Biochemist: The target is a YppE family protein from Bacillaceae: MENRSILVNLNESLYEYTRQIEDKFLSVKMSGEKGDFFTQVKPFADEVKEAVDLWKKEASIWIVKNRPKNLHESQIDSAAEQMEMISVQAFYPETSRTRFINYLQSVRFVLTLLRANIDKYQT

The starting minibinder is: MSSESRILILAARDPGPIEKVFENADEEIIKEVFEILKKRGYIDEEGKKEFEELLKEFKKENQ

Where do they meet?

Structural biologist: The binder's first helix lays Ile7 and Leu10 across a hydrophobic patch that includes target Phe37, Met85 and Val88, while its Arg6 and Arg13 pair with nearby acidic residues. The following loop and second helix reach target Lys34, Tyr92, Glu94 and Arg99. All structures and binding effects here are computed, and would need experiments to confirm them.

Biochemist: With the starting binder as the reference, how does Val21Phe bind?

Structural biologist: Val21, in the second helix, rests against target Tyr92. The mutant is predicted to bind far more weakly, with no reliable placement. A phenyl ring may be too bulky here.

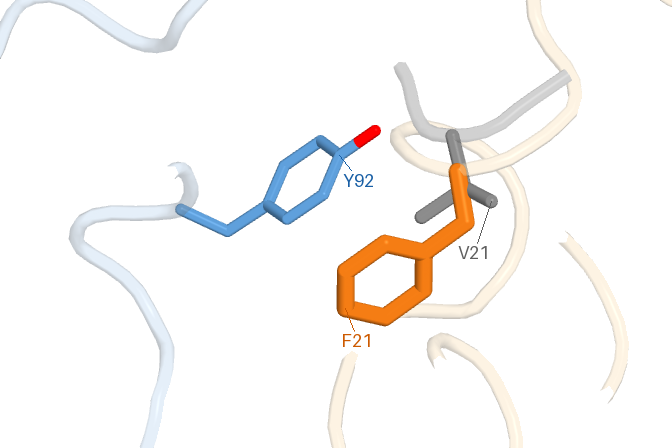
Val21Phe beside target Tyr92, with the old side chain gray, the new one orange and target residues blue. Each close-up shows one of several predicted models, with close polar atoms joined by dashes; the discussion ignores those that don't recur across predictions.

Biochemist: Which way does binding move with Ser3Tyr, Ile7Glu and Tyr42His?

Structural biologist: Ser3 hydrogen-bonds to target Asp46, Ile7 nestles among target Phe37, Lys42, Ala45 and Val88, and binder loop residue Tyr42 grazes target Glu81. Predicted binding falls sharply, leaving no trustworthy pose. Burying a charge at position 7 is a plausible cause, though the changes aren't separated.

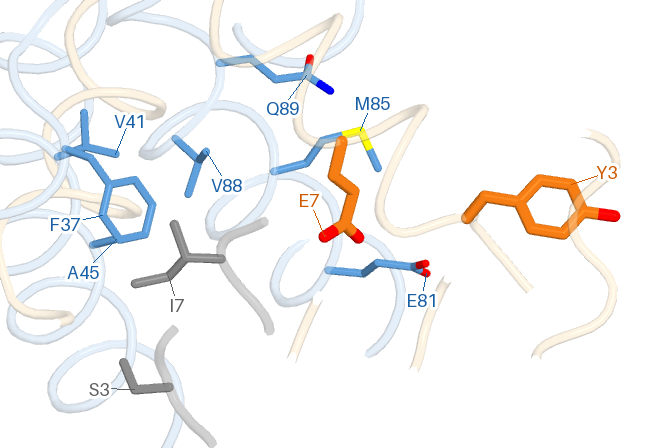
Ile7Glu and Ser3Tyr overlaid on the reference pose, with target Phe37, Ala45 and Val88.

Biochemist: Would Glu23Val strengthen the grip?

Structural biologist: Glu23, in the second helix, forms a salt bridge with target Lys34. No, the modelled grip is much weaker and the placement uncertain, perhaps because valine cannot pair with that charge.

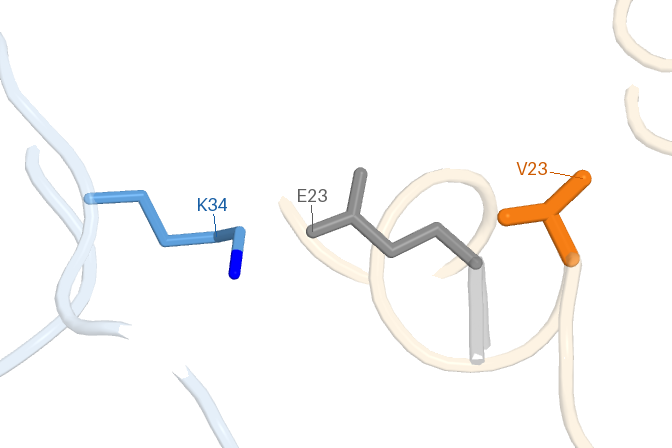
Glu23Val overlaid on the reference pose, with target Lys34.

Biochemist: How does Pro15Phe compare?

Structural biologist: Pro15, in the loop, only brushes target Glu94. Expected binding is far weaker, with no dependable pose. So faint a contact doesn't explain that; proline may help shape the loop.

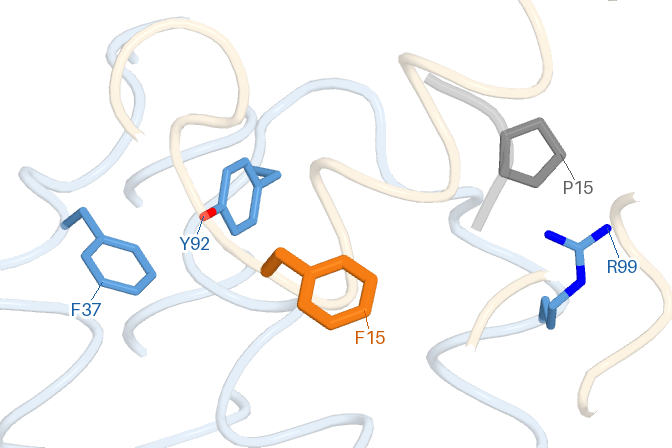
Pro15Phe overlaid on the reference pose, with target Phe37, Tyr92 and Arg99.

Biochemist: Up or down for Leu8Met?

Structural biologist: Leu8, in the first helix, leans on target Phe37. Computed binding goes steeply down, and the docking is unresolved. Leucine's branched shape may suit that ring better than flexible methionine.

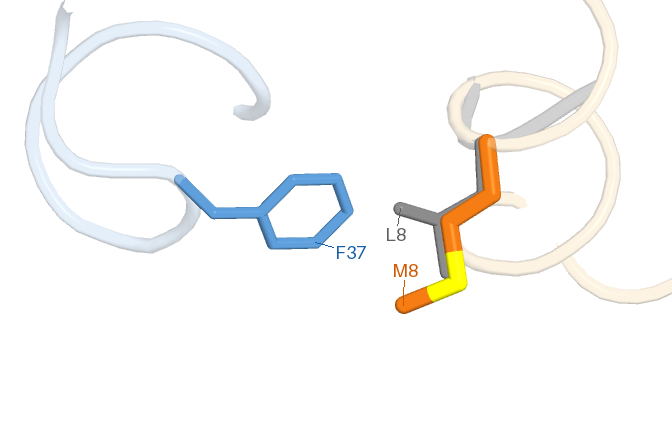
Leu8Met beside target Phe37.

Biochemist: Would Gly16Tyr, Val21Ile and Asn24Met tighten the hold?

Structural biologist: Gly16 skims target Glu94, Val21 meets target Tyr92, and Asn24, just past the second helix, touches target Phe38. No, the predicted hold is far weaker, without a clear pose. Added bulk may crowd the site, but no single change can be blamed.

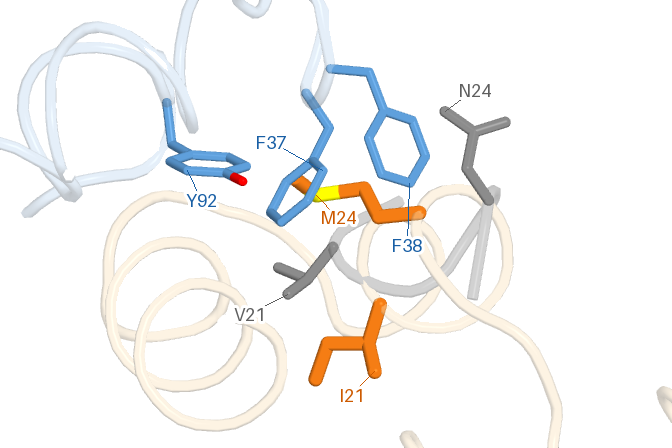
Asn24Met and Val21Ile overlaid on the reference pose, with target Phe37, Phe38 and Tyr92.

Biochemist: How does Ala11Leu bind?

Structural biologist: Ala11, in the first helix, touches target Tyr92. This mutant is predicted to bind more tightly and becomes the reference. Leucine keeps that contact and reaches target Val88, probably filling spare hydrophobic space. Elsewhere, binder Lys20 gains contact with target Tyr92 and a salt bridge to Glu94, and binder Asn24 meets target Phe37.

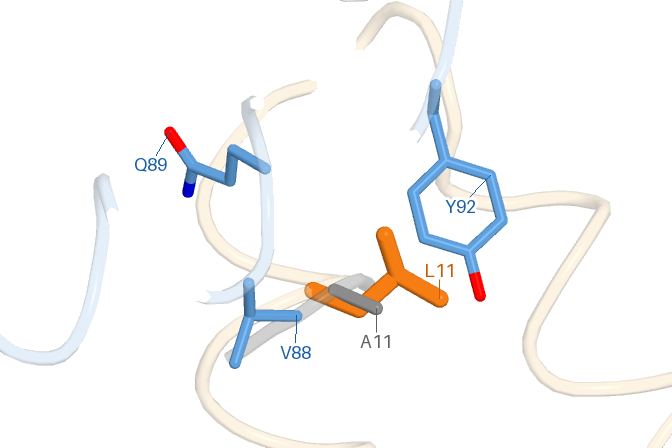
Ala11Leu with target Val88, Gln89 and Tyr92.

Biochemist: Which direction does Gly16Asn take binding?

Structural biologist: Gly16, in the loop, hardly reaches target Glu94. Modelled binding drops greatly, and no convincing pose emerges. The contacts don't explain why.

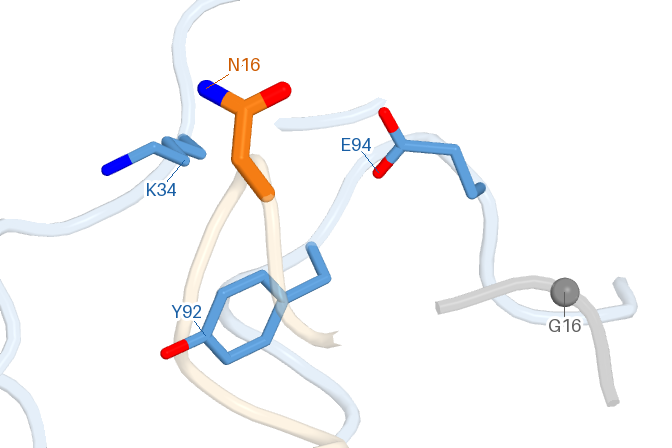
Gly16Asn overlaid on the reference pose, with target Lys34, Tyr92 and Glu94.

Biochemist: Would Glu4Met, Ile7Trp and Leu11Glu strengthen binding?

Structural biologist: Along the first helix, Glu4 lies against target Phe37 and Phe38, Ile7 fills the central patch, and Leu11 meets target Val88 and Tyr92. No, predicted binding is much weaker, with no settled placement. An oversized ring or a buried charge could each disrupt this surface.

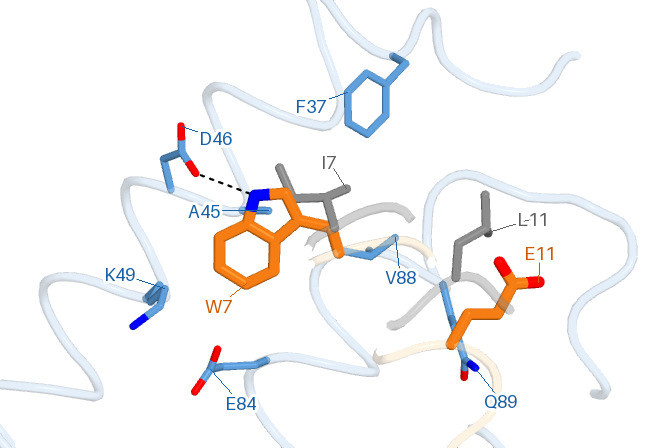
Ile7Trp and Leu11Glu with target Phe37, Ala45 and Val88.

Biochemist: How does Lys20Ile compare with the reference?

Structural biologist: Lys20, in the second helix, contacts target Lys34 and Tyr92 and pairs with Glu94. Computed binding is far weaker, and the pose is doubtful. Losing the salt bridge with nothing to compensate may be the cost.

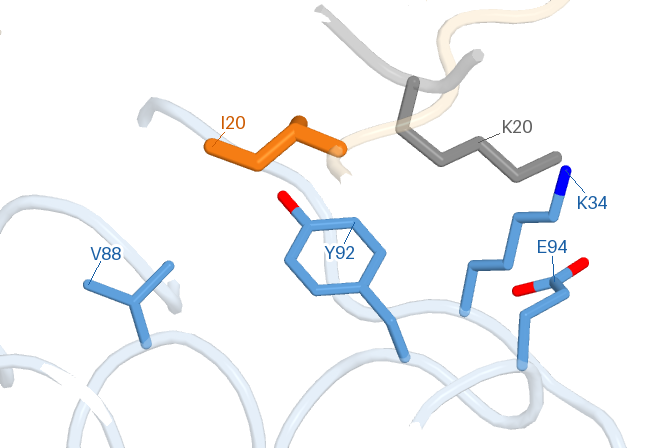
Lys20Ile with target Lys34, Tyr92 and Glu94.

Biochemist: Which way does Leu8Tyr move things?

Structural biologist: Leu8 sits against target Phe37. Expected binding moves sharply downward, with no reliable pose. Since methionine also fares poorly, the position seems to need leucine's particular shape.

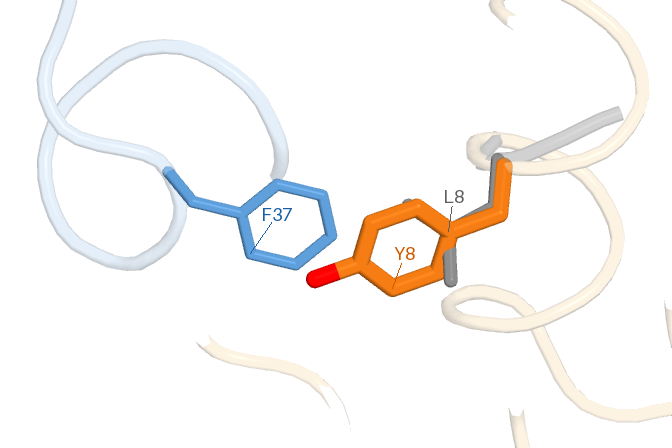
Leu8Tyr beside target Phe37.

Biochemist: Would Asp14Phe improve the grip?

Structural biologist: Asp14, in the loop, touches target Gln89 and Thr95, hydrogen-bonds to the Ser96 backbone and pairs with Arg99. No, the predicted grip weakens greatly, and the placement is unclear. Phenylalanine can make neither polar interaction, which probably unmoors the loop.

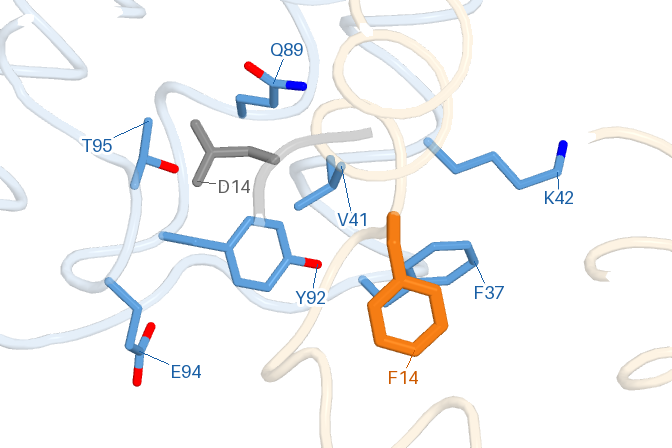
Asp14Phe overlaid on the reference pose, with target Gln89, Tyr92 and Thr95.

Biochemist: How does the mutant with Ser3Lys, Arg13Lys and Pro17Leu bind?

Structural biologist: Ser3 hydrogen-bonds to target Asp46. Arg13 pairs with target Glu81, touches Met85 and makes a backbone hydrogen bond with Arg99. Loop residue Pro17 rests on target Tyr92 and Glu94. Modelled binding is far weaker, with no credible pose. Disturbed polar contacts may contribute, but each change's share is unknown.

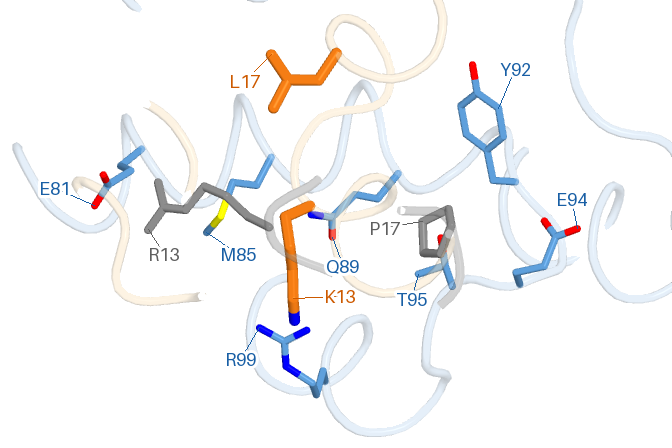
Arg13Lys and Pro17Leu overlaid on the reference pose, with target Glu81, Met85, Tyr92 and Glu94.

Biochemist: Up or down for Pro15Leu, Lys20Ile and Tyr42Arg?

Structural biologist: Pro15 now grazes target Arg99, Lys20 bridges to target Glu94, and binder Tyr42 skims target Glu81. Predicted binding goes far down, leaving the docking uncertain. A looser loop might compound the lost salt bridge.

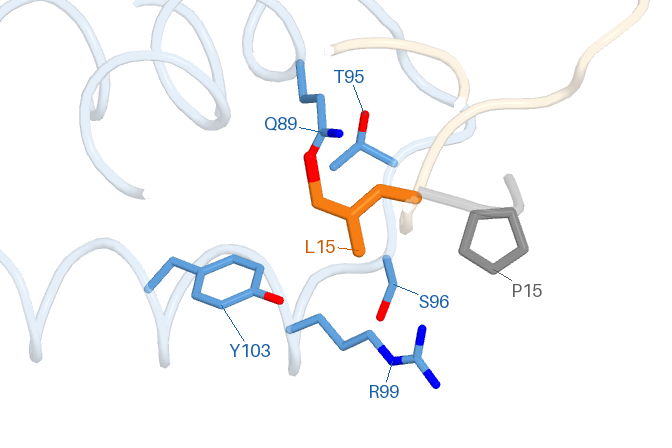
Pro15Leu with target Thr95, Ser96 and Arg99.

Biochemist: Would Gly16Asn, Pro17Asn and Lys20Ile strengthen the hold?

Structural biologist: Gly16 brushes target Glu94, while Pro17 and Lys20 both contact target Tyr92 and Glu94. Yes, the predicted hold is far stronger, and this becomes the reference. Asn16 lies against target Glu94 and hydrogen-bonds to its backbone, Asn17 hydrogen-bonds to target Thr95, and Ile20 stays against target Lys34 and Tyr92.

Gly16Asn and Lys20Ile each do badly alone, so their effects depend on context. Replacing proline may let the loop form hydrogen bonds that outweigh the lost salt bridge, though no mutant isolates Pro17Asn.

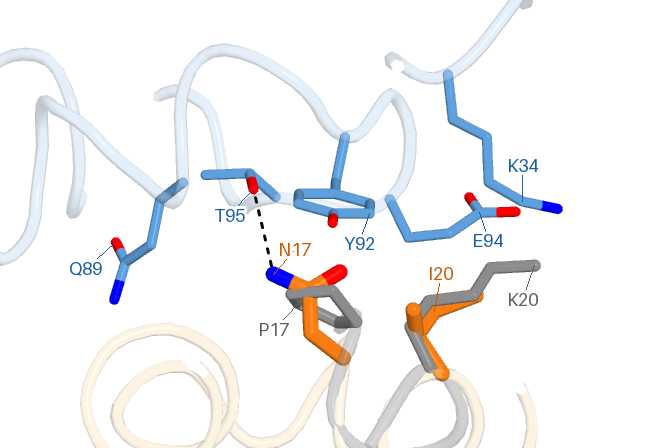
Lys20Ile and Pro17Asn with target Lys34, Tyr92, Glu94 and Thr95.

Biochemist: How do Asn16Trp, Glu23Asp and Asn24Trp together compare?

Structural biologist: Asn16 bonds to target Glu94's backbone, Glu23 pairs with target Lys34, and Asn24 touches target Phe37. Expected binding is much weaker, without a dependable pose. The tryptophans may crowd the interface, and the shorter aspartate may struggle to reach its partner.

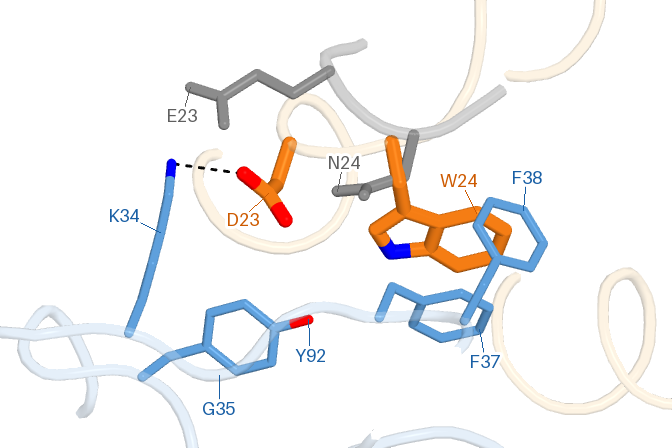
Glu23Asp and Asn24Trp with target Lys34, Phe37 and Phe38.

Biochemist: Which way does binding go with Arg13Met, Asn16Glu and Tyr42Phe?

Structural biologist: Arg13 engages target Glu81 and Met85, Asn16 hydrogen-bonds to target Glu94, and binder Tyr42 just reaches target Glu81. Computed binding falls steeply. Met13 still touches target Met85, Glu16 target Glu94, and Phe42 faintly target Glu81, but the salt bridge and hydrogen bond are gone.

Binder Ile20 also leaves target Lys34, and binder Arg6 nears the like-charged target Lys49. Together, these effects probably outweigh a new salt bridge from binder Arg40 to target Glu81.

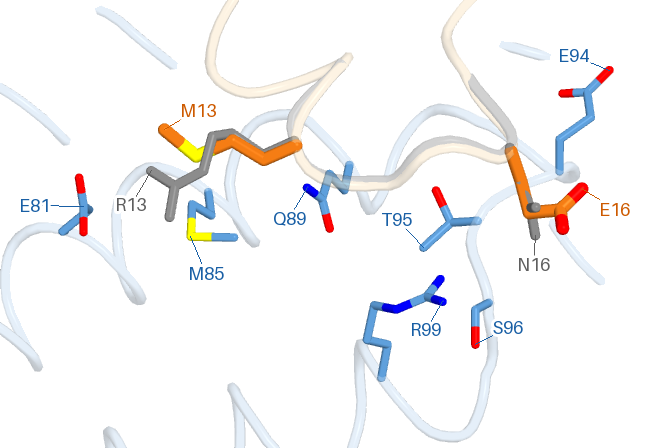
Arg13Met and Asn16Glu with target Glu81, Met85 and Glu94.

Biochemist: Would Leu11Ile tighten the grip?

Structural biologist: Leu11 nestles against target Val88 and Tyr92. No, the modelled grip is far weaker, with no trustworthy placement. Isoleucine branches closer to the backbone, which may suit both the helix and this space less well.

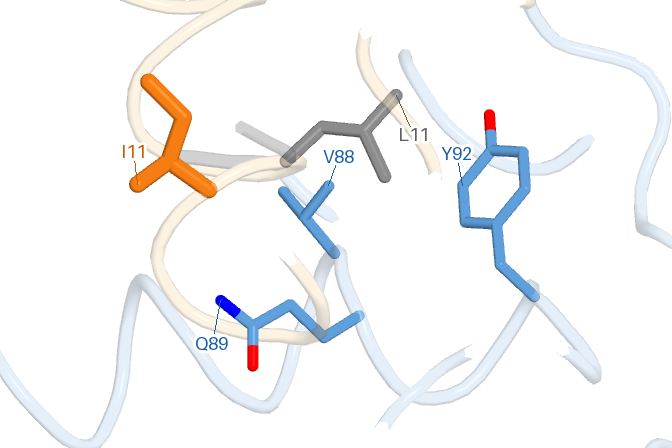
Leu11Ile overlaid on the reference pose, with target Val88, Gln89 and Tyr92.

Biochemist: Which design comes out best overall?

Structural biologist: The one carrying Ala11Leu, Gly16Asn, Pro17Asn and Lys20Ile, predicted to bind far better than the start: MSSESRILILLARDPNNIEIVFENADEEIIKEVFEILKKRGYIDEEGKKEFEELLKEFKKENQ

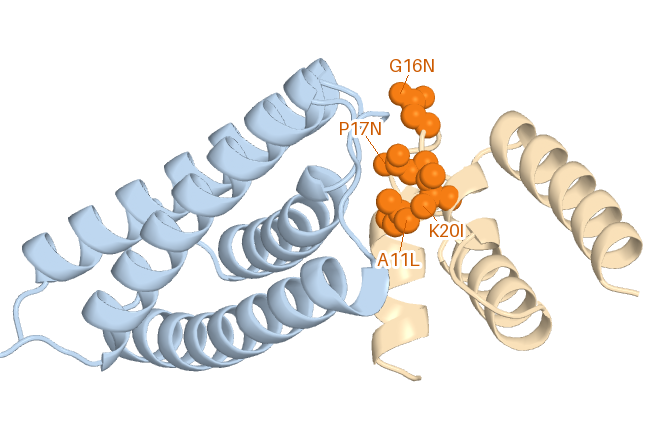
The final complex, with the target pale blue, the binder pale orange and changed side chains as orange spheres.

Biochemist: What does this target want from a binder?

Structural biologist: The predictions favor a closely fitted aliphatic face, with binder Ile7, Leu8, Leu10 and Leu11 covering target Phe37, Met85, Val88 and Tyr92. Leucine beats every alternative tried at positions 8 and 11.

Around that face they favor complementary charges: binder Arg6 with target Asp46 and Glu84, Arg13 with target Glu81, Asp14 with target Arg99, and Glu23 with target Lys34. Binder Asn16 and Asn17, hydrogen-bonding to target Glu94 and Thr95, are favored as a set with Ile20.

They disfavor aromatic replacements at binder positions 8, 14, 15 and 21, hydrophobic replacements for Asp14 or Glu23, and Gly16Asn or Lys20Ile alone. Charges within the hydrophobic face also look unfavorable, though that evidence comes only from combined changes.